User: How does a binder grip a helical surface where small hydrophobic side chains lie among glutamates, glutamines and an arginine? It has to cover the greasy parts without burying polar groups unpartnered. My target is DNA gyrase subunit A from Nocardioides, or a portion of it.

Target: MTFGRSVNDVRNDLRNAQEYIQVIEAILVAANDAHGVLDVVLLASGQPAARRALEEQYGLTEMQATAVLDMQLGRLNAVDVAEFERHYQELVERVATLTAELAAR

Starting 90-residue minibinder: SREEVERLERQFRRAVREHGFSPEVERLLRRFLDVLKEEAGEAREAALTLFKLFLRAVREGRPDKARDFARALARVFGAMEAAQEEREAQ

Advisor: All structures and outcomes here are computed predictions about the interface, not measurements. From binder helix 3, A46 and L50 cover target L14, V95 and T99, while E42 and R56 pair with target R11 and E25. Binder helix 4 runs along the target from E85 to A103.

User: Is the binder worse after A72V?

Advisor: No, it is predicted to bind better. On helix 4, alanine only grazes target V92 and A96, whereas valine rests against V92, probably filling spare room. Binder L50 also gains contact with target A96, and binder R71 pairs with target E93. This becomes the working design.

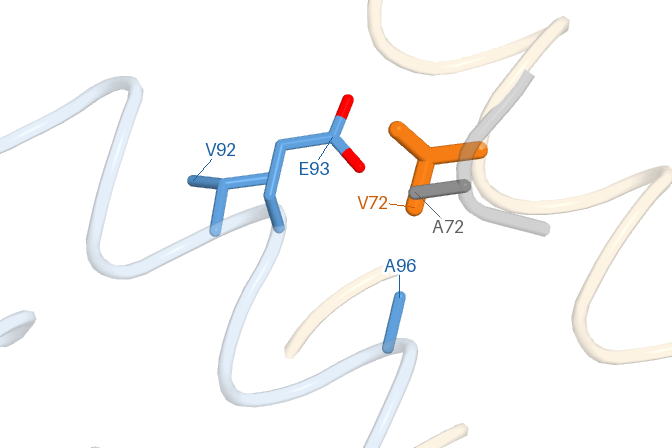
A72V beside target V92, E93 and A96, with the old side chain gray, the new one orange and target residues blue. These views use one predicted model apiece and draw its polar contacts as dashes; the description keeps to bonds found in a majority of the models.

User: Is E42L with A46Q likely to harm binding?

Advisor: Yes, likely very harmful. In the working design, E42 forms a salt bridge with target R11, and A46 nestles against target L14 and T99. The variant has no reliable placement, so lost charge pairing and crowding are only possible explanations.

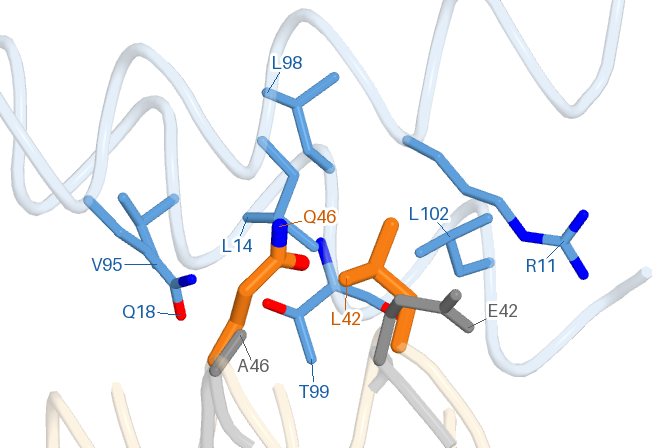
E42L and A46Q laid onto the earlier pose, near target R11, L14 and T99.

User: Is A83W harmful or helpful?

Advisor: Very harmful, the prediction says. A83, late in helix 4, lightly brushes target A103 and A104. With tryptophan, no convincing complex emerges; perhaps the large ring does not fit there.

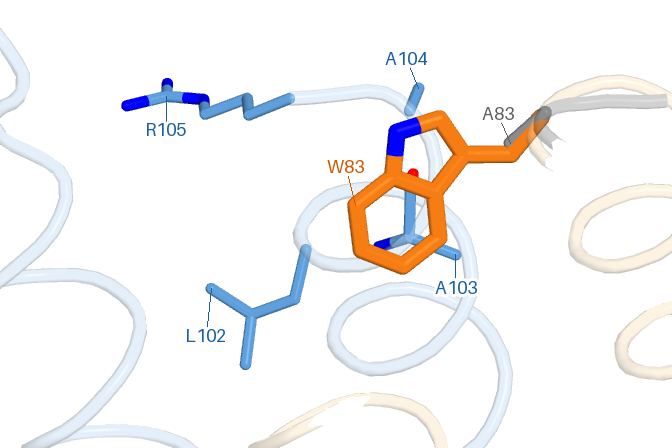
A83W laid onto the earlier pose, near target A103 and A104.

User: Does E42A make the binder less effective?

Advisor: Yes, far less effective in the model. Alanine gives up both the salt bridge and the packing with target R11, and merely skims R11, L14 and L102. This lone mutation suggests that glutamate's charge, reach or both matter.

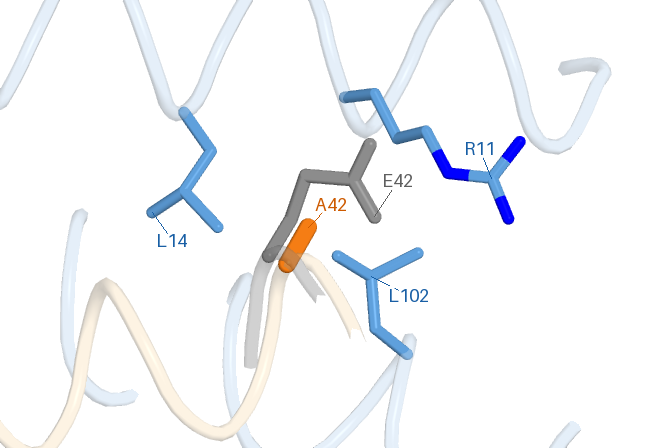
E42A with target R11, L14 and L102.

User: Should the L53Q variant bind worse than the working design?

Advisor: Yes, it is expected to bind far worse. L53, on helix 3, lies against target I21 and E25. The variant cannot be placed with confidence, plausibly because a polar amide is a poor cover for isoleucine.

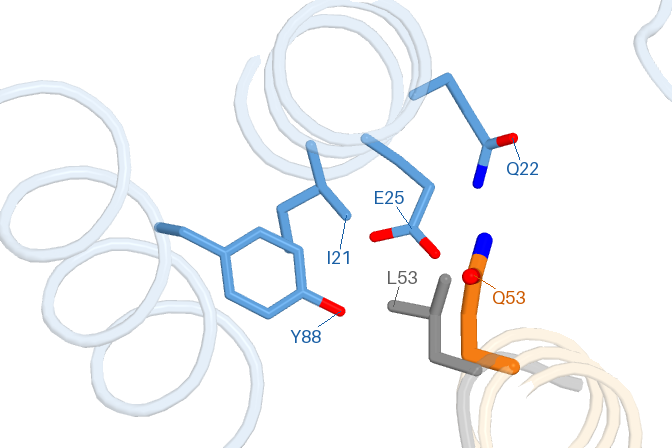
L53Q with target I21, Q22, E25 and Y88.

User: Is the binder worse after A46V with L53I?

Advisor: Yes, predicted binding is much worse. A46 meets target L14 and T99, and L53 meets target I21 and E25, but the variant's pose is uncertain. Both replacements branch near the backbone, which could disturb helix 3 or its fit.

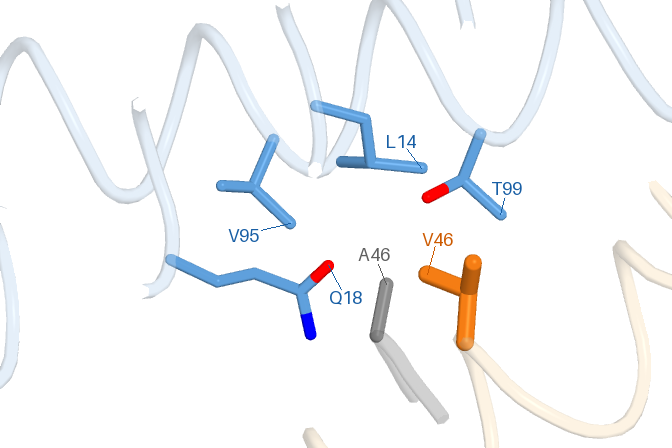
A46V with target L14, Q18, V95 and T99.

User: Is E42K with R56S likely to be harmful?

Advisor: Yes, likely severely so, and no dependable pose results. Lysine would face target R11 with a like charge. Serine is probably too short to replace R56, which pairs with target E25 and hydrogen bonds to the backbone of target Y58 and G59. Their separate costs are unknown.

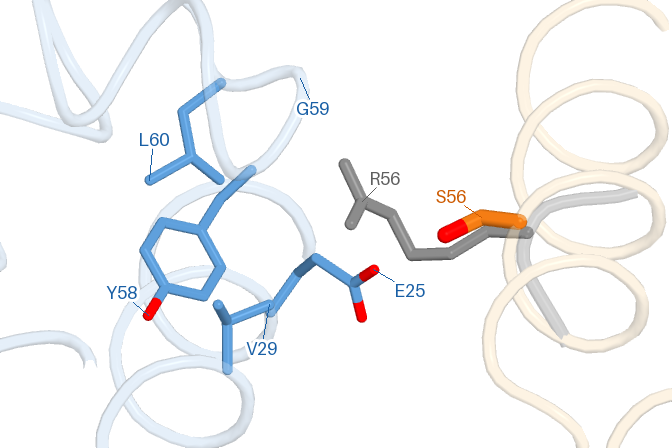
R56S laid onto the earlier pose, near target E25, Y58 and G59.

User: Is T49F with D68H harmful or helpful?

Advisor: Very helpful, by prediction. On helix 3, T49 only grazes target Q18 and Q22, while phenylalanine presses against both and against target I21. On helix 4, D68 has no steady partner, while histidine hydrogen bonds to target E93. Binder A43 gains contact with target L102, though a few contacts go, including binder R71's salt bridge.

The aromatic ring may bury more surface, and removing aspartate may ease repulsion from an acidic patch, but neither mutation can claim the gain alone. Both join A72V in the working design.

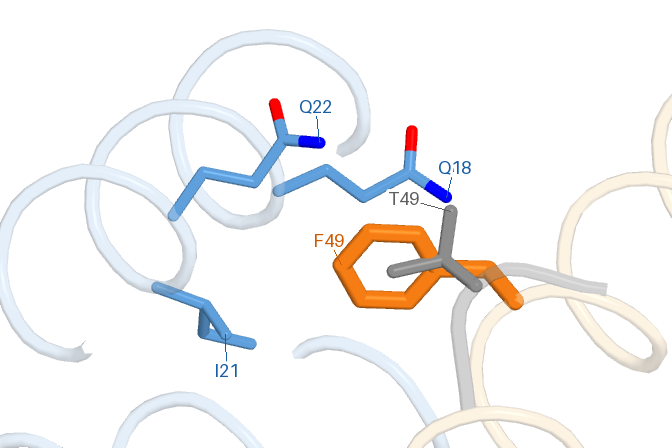
T49F with target Q18, I21 and Q22.

User: Does L50Y with H68F make the binder less effective?

Advisor: Yes, the model makes it far less effective, with no trustworthy pose. Tyrosine may be too large where L50 meets target V95 and A96, and phenylalanine cannot make H68's hydrogen bond to target E93.

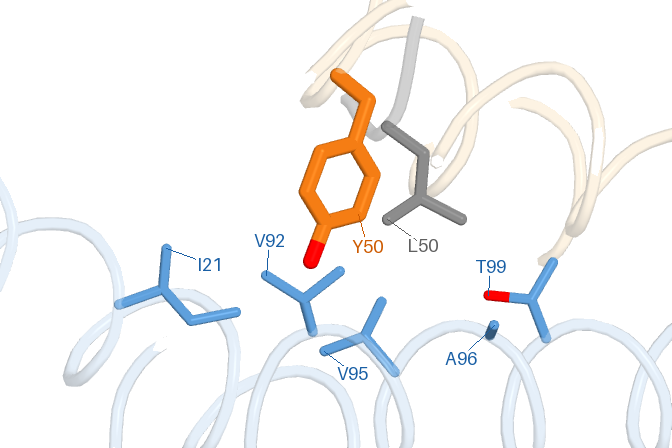
L50Y with target I21, V95 and A96.

User: In deciding what to keep, should I expect A43S with L53F to bind worse?

Advisor: Yes, expect it to be far worse. Serine on helix 3 keeps alanine's contacts with target L102 and A103, and phenylalanine keeps target I21 while adding E25. However, binder K65 leaves target Y88, and binder H68 loses its bond to target E93. The mutations may unsettle how helix 4 sits.

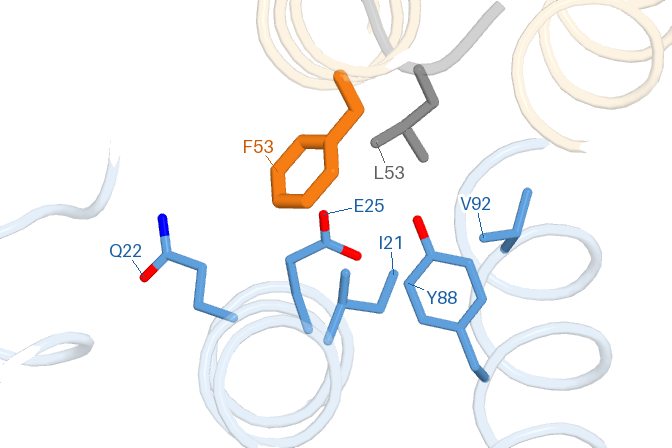
L53F with target I21, E25 and Y88.

User: Is the binder worse after V72L with A83I?

Advisor: Yes, computed binding is much worse. Leucine reaches beyond target V92 to E93 and A96, and isoleucine trades target A103 for A104. Meanwhile, binder F49 loses target Q22, and binder R75 loses its salt bridge to target E93. The added bulk may compromise the overall fit.

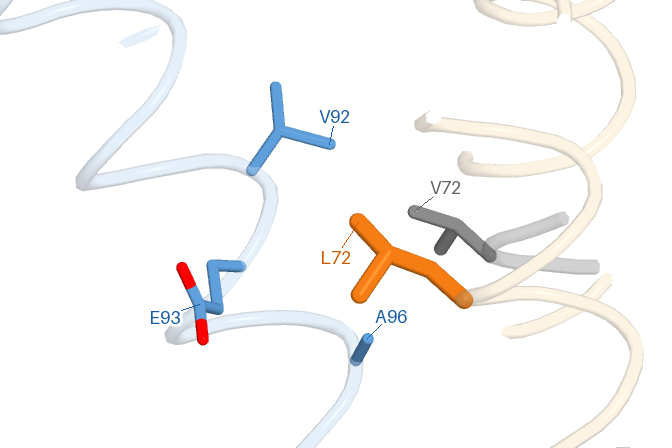
V72L with target V92, E93 and A96.

User: Is L50I with V76W likely to hurt?

Advisor: Yes, likely a great deal. L50 covers target V95 and A96, and V76 on helix 4 sits against target A96 and T99. Tryptophan might prop the helices apart, but without a credible pose for this double mutation, that is a guess.

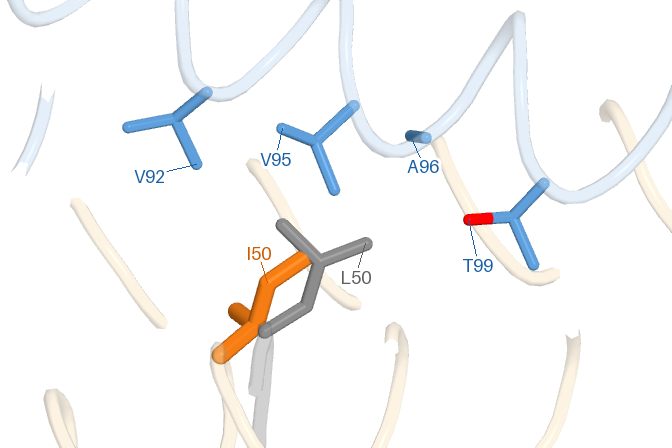
L50I with target V92, V95, A96 and T99.

User: Is E42L alone harmful or helpful?

Advisor: Very harmful, according to the model. The salt bridge to target R11 disappears, leucine finds no steady partner, the binder shifts, and its H68 loses the bond to target E93. As with alanine, a nonpolar side chain seems unable to replace glutamate.

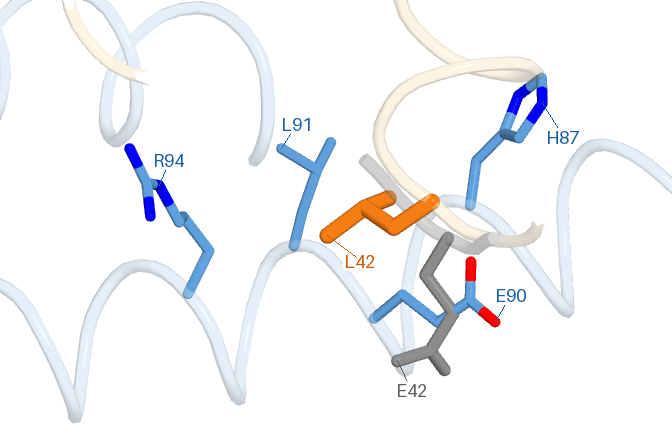
E42L with the earlier binder laid onto the variant's pose, near target H87, E90, L91 and R94.

User: Does F49L with A83K render the binder less effective?

Advisor: Yes, it is predicted to be less effective. Leucine keeps target Q18 and I21 but loses Q22, while lysine keeps target A103 and adds R105. Nearby contacts rearrange, with binder L53 moving from target I21 to E25. Reduced coverage by helix 3 may contribute, though neither mutation is isolated.

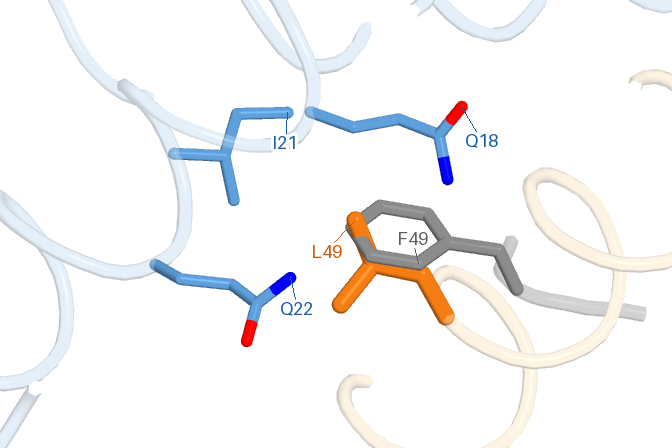
F49L with target Q18, I21 and Q22.

User: Should the variant with R75T and A83E bind worse?

Advisor: Yes, it is expected to bind far worse. Threonine on helix 4 loses R75's salt bridge to target E93, and glutamate touches target A104 where alanine meets A103. These contacts do not settle which mutation is responsible.

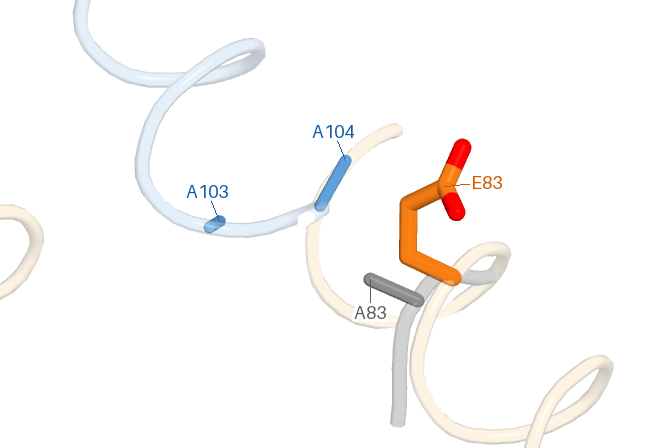
A83E with target A103 and A104.

User: Is the binder worse after L50I with R56G?

Advisor: Yes, modelled binding is worse. Isoleucine retains leucine's contacts with target V95 and A96, while glycine loses R56's salt bridge to target E25. That loss is the visible suspect, although isoleucine's shape could also matter.

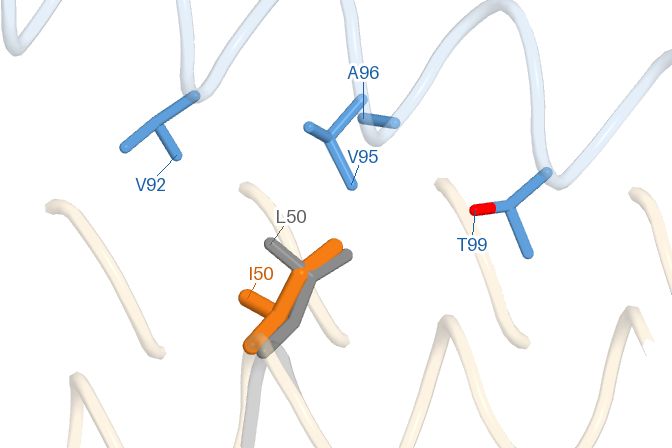
L50I with target V92, V95, A96 and T99.

User: Is A46S likely to be harmful?

Advisor: No, likely neutral. Serine keeps alanine's contacts with target L14 and T99 and adds hydrogen bonds to target Q18 and T99. These may only repay the cost of taking a hydroxyl out of water. The working design keeps alanine.

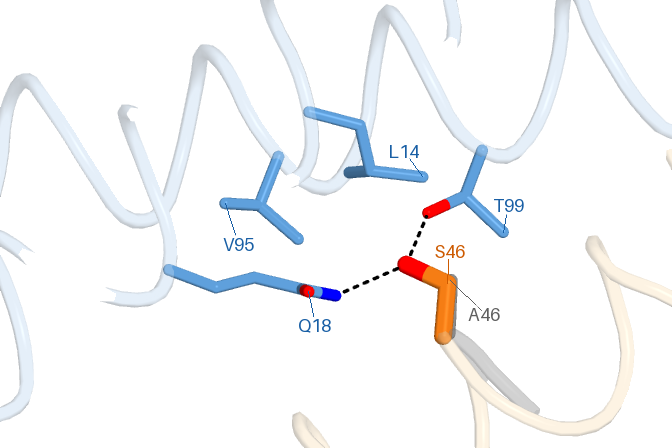
A46S with target L14, Q18, V95 and T99.

User: Is K65R with F69L harmful or helpful?

Advisor: Helpful, the prediction suggests. Early in helix 4, arginine keeps lysine's contact with target Y88 and adds a salt bridge to target E85. Leucine gives up phenylalanine's contact with Y88 but stays on target V92. Binder H68 now settles against target Q89, V92 and E93, although binder L50 loses target A96. A longer cation and a smaller hydrophobe may seat the helix better together. Both enter the working design.

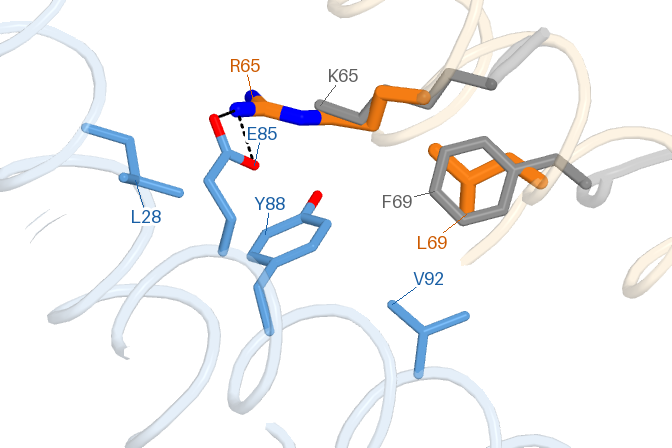
K65R and F69L with target L28, E85, Y88 and V92.

User: Does R75E make the binder less effective?

Advisor: No, it is predicted to be about equally effective. A salt bridge to target E93 gives way to neighboring like charges, so the contacts do not explain the result. That bridge may contribute little. The working design keeps arginine.

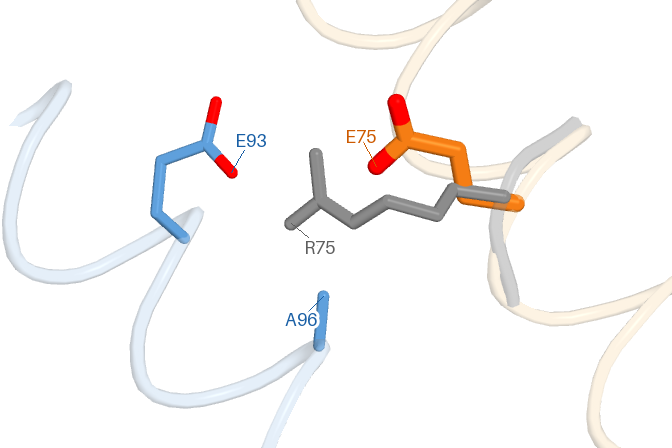
R75E with target E93 and A96.

User: Which design comes out best overall?

Advisor: The one carrying T49F, K65R, D68H, F69L and A72V. It is predicted to bind far better than the start, with a confidently modelled interface.

Its sequence: SREEVERLERQFRRAVREHGFSPEVERLLRRFLDVLKEEAGEAREAALFLFKLFLRAVREGRPDRARHLARVLARVFGAMEAAQEEREAQ

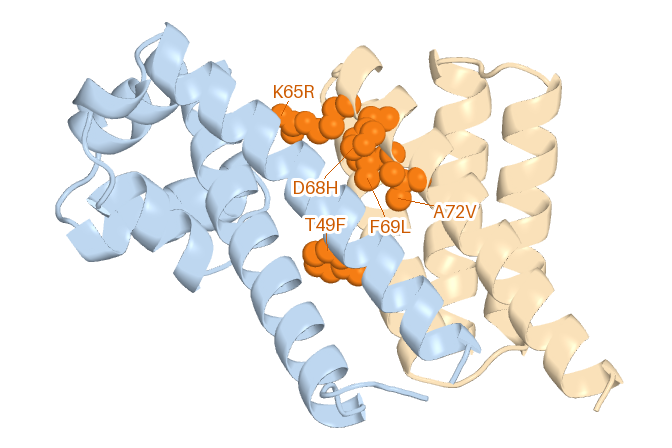
The final complex, with the target pale blue, the binder pale orange and side chains that differ from the start as orange spheres.

User: What does this target want from a binder?

Advisor: The predictions favor a closely fitted nonpolar center flanked by complementary charges. Single mutations give the clearest support for binder E42 opposite target R11, binder L53 on target I21, and binder V72 on target V92.

Paired mutations favor binder F49 across target Q18, I21 and Q22 together with binder H68 at target E93, and binder R65 at target E85 together with binder L69 at target V92. Less directly, they support keeping binder L50 on target V95, binder V76 on target A96, and binder R56 at target E25.

Small side chains appear to suit binder position 46, where alanine and serine both serve, and position 83, where every variant with something larger than alanine fares worse. Binder position 75 tolerates either charge, so a salt bridge is not automatically valuable. The predictions argue against removing the binder's glutamate at 42, putting a polar amide at 53, or adding large rings where its helices already lie close to the target.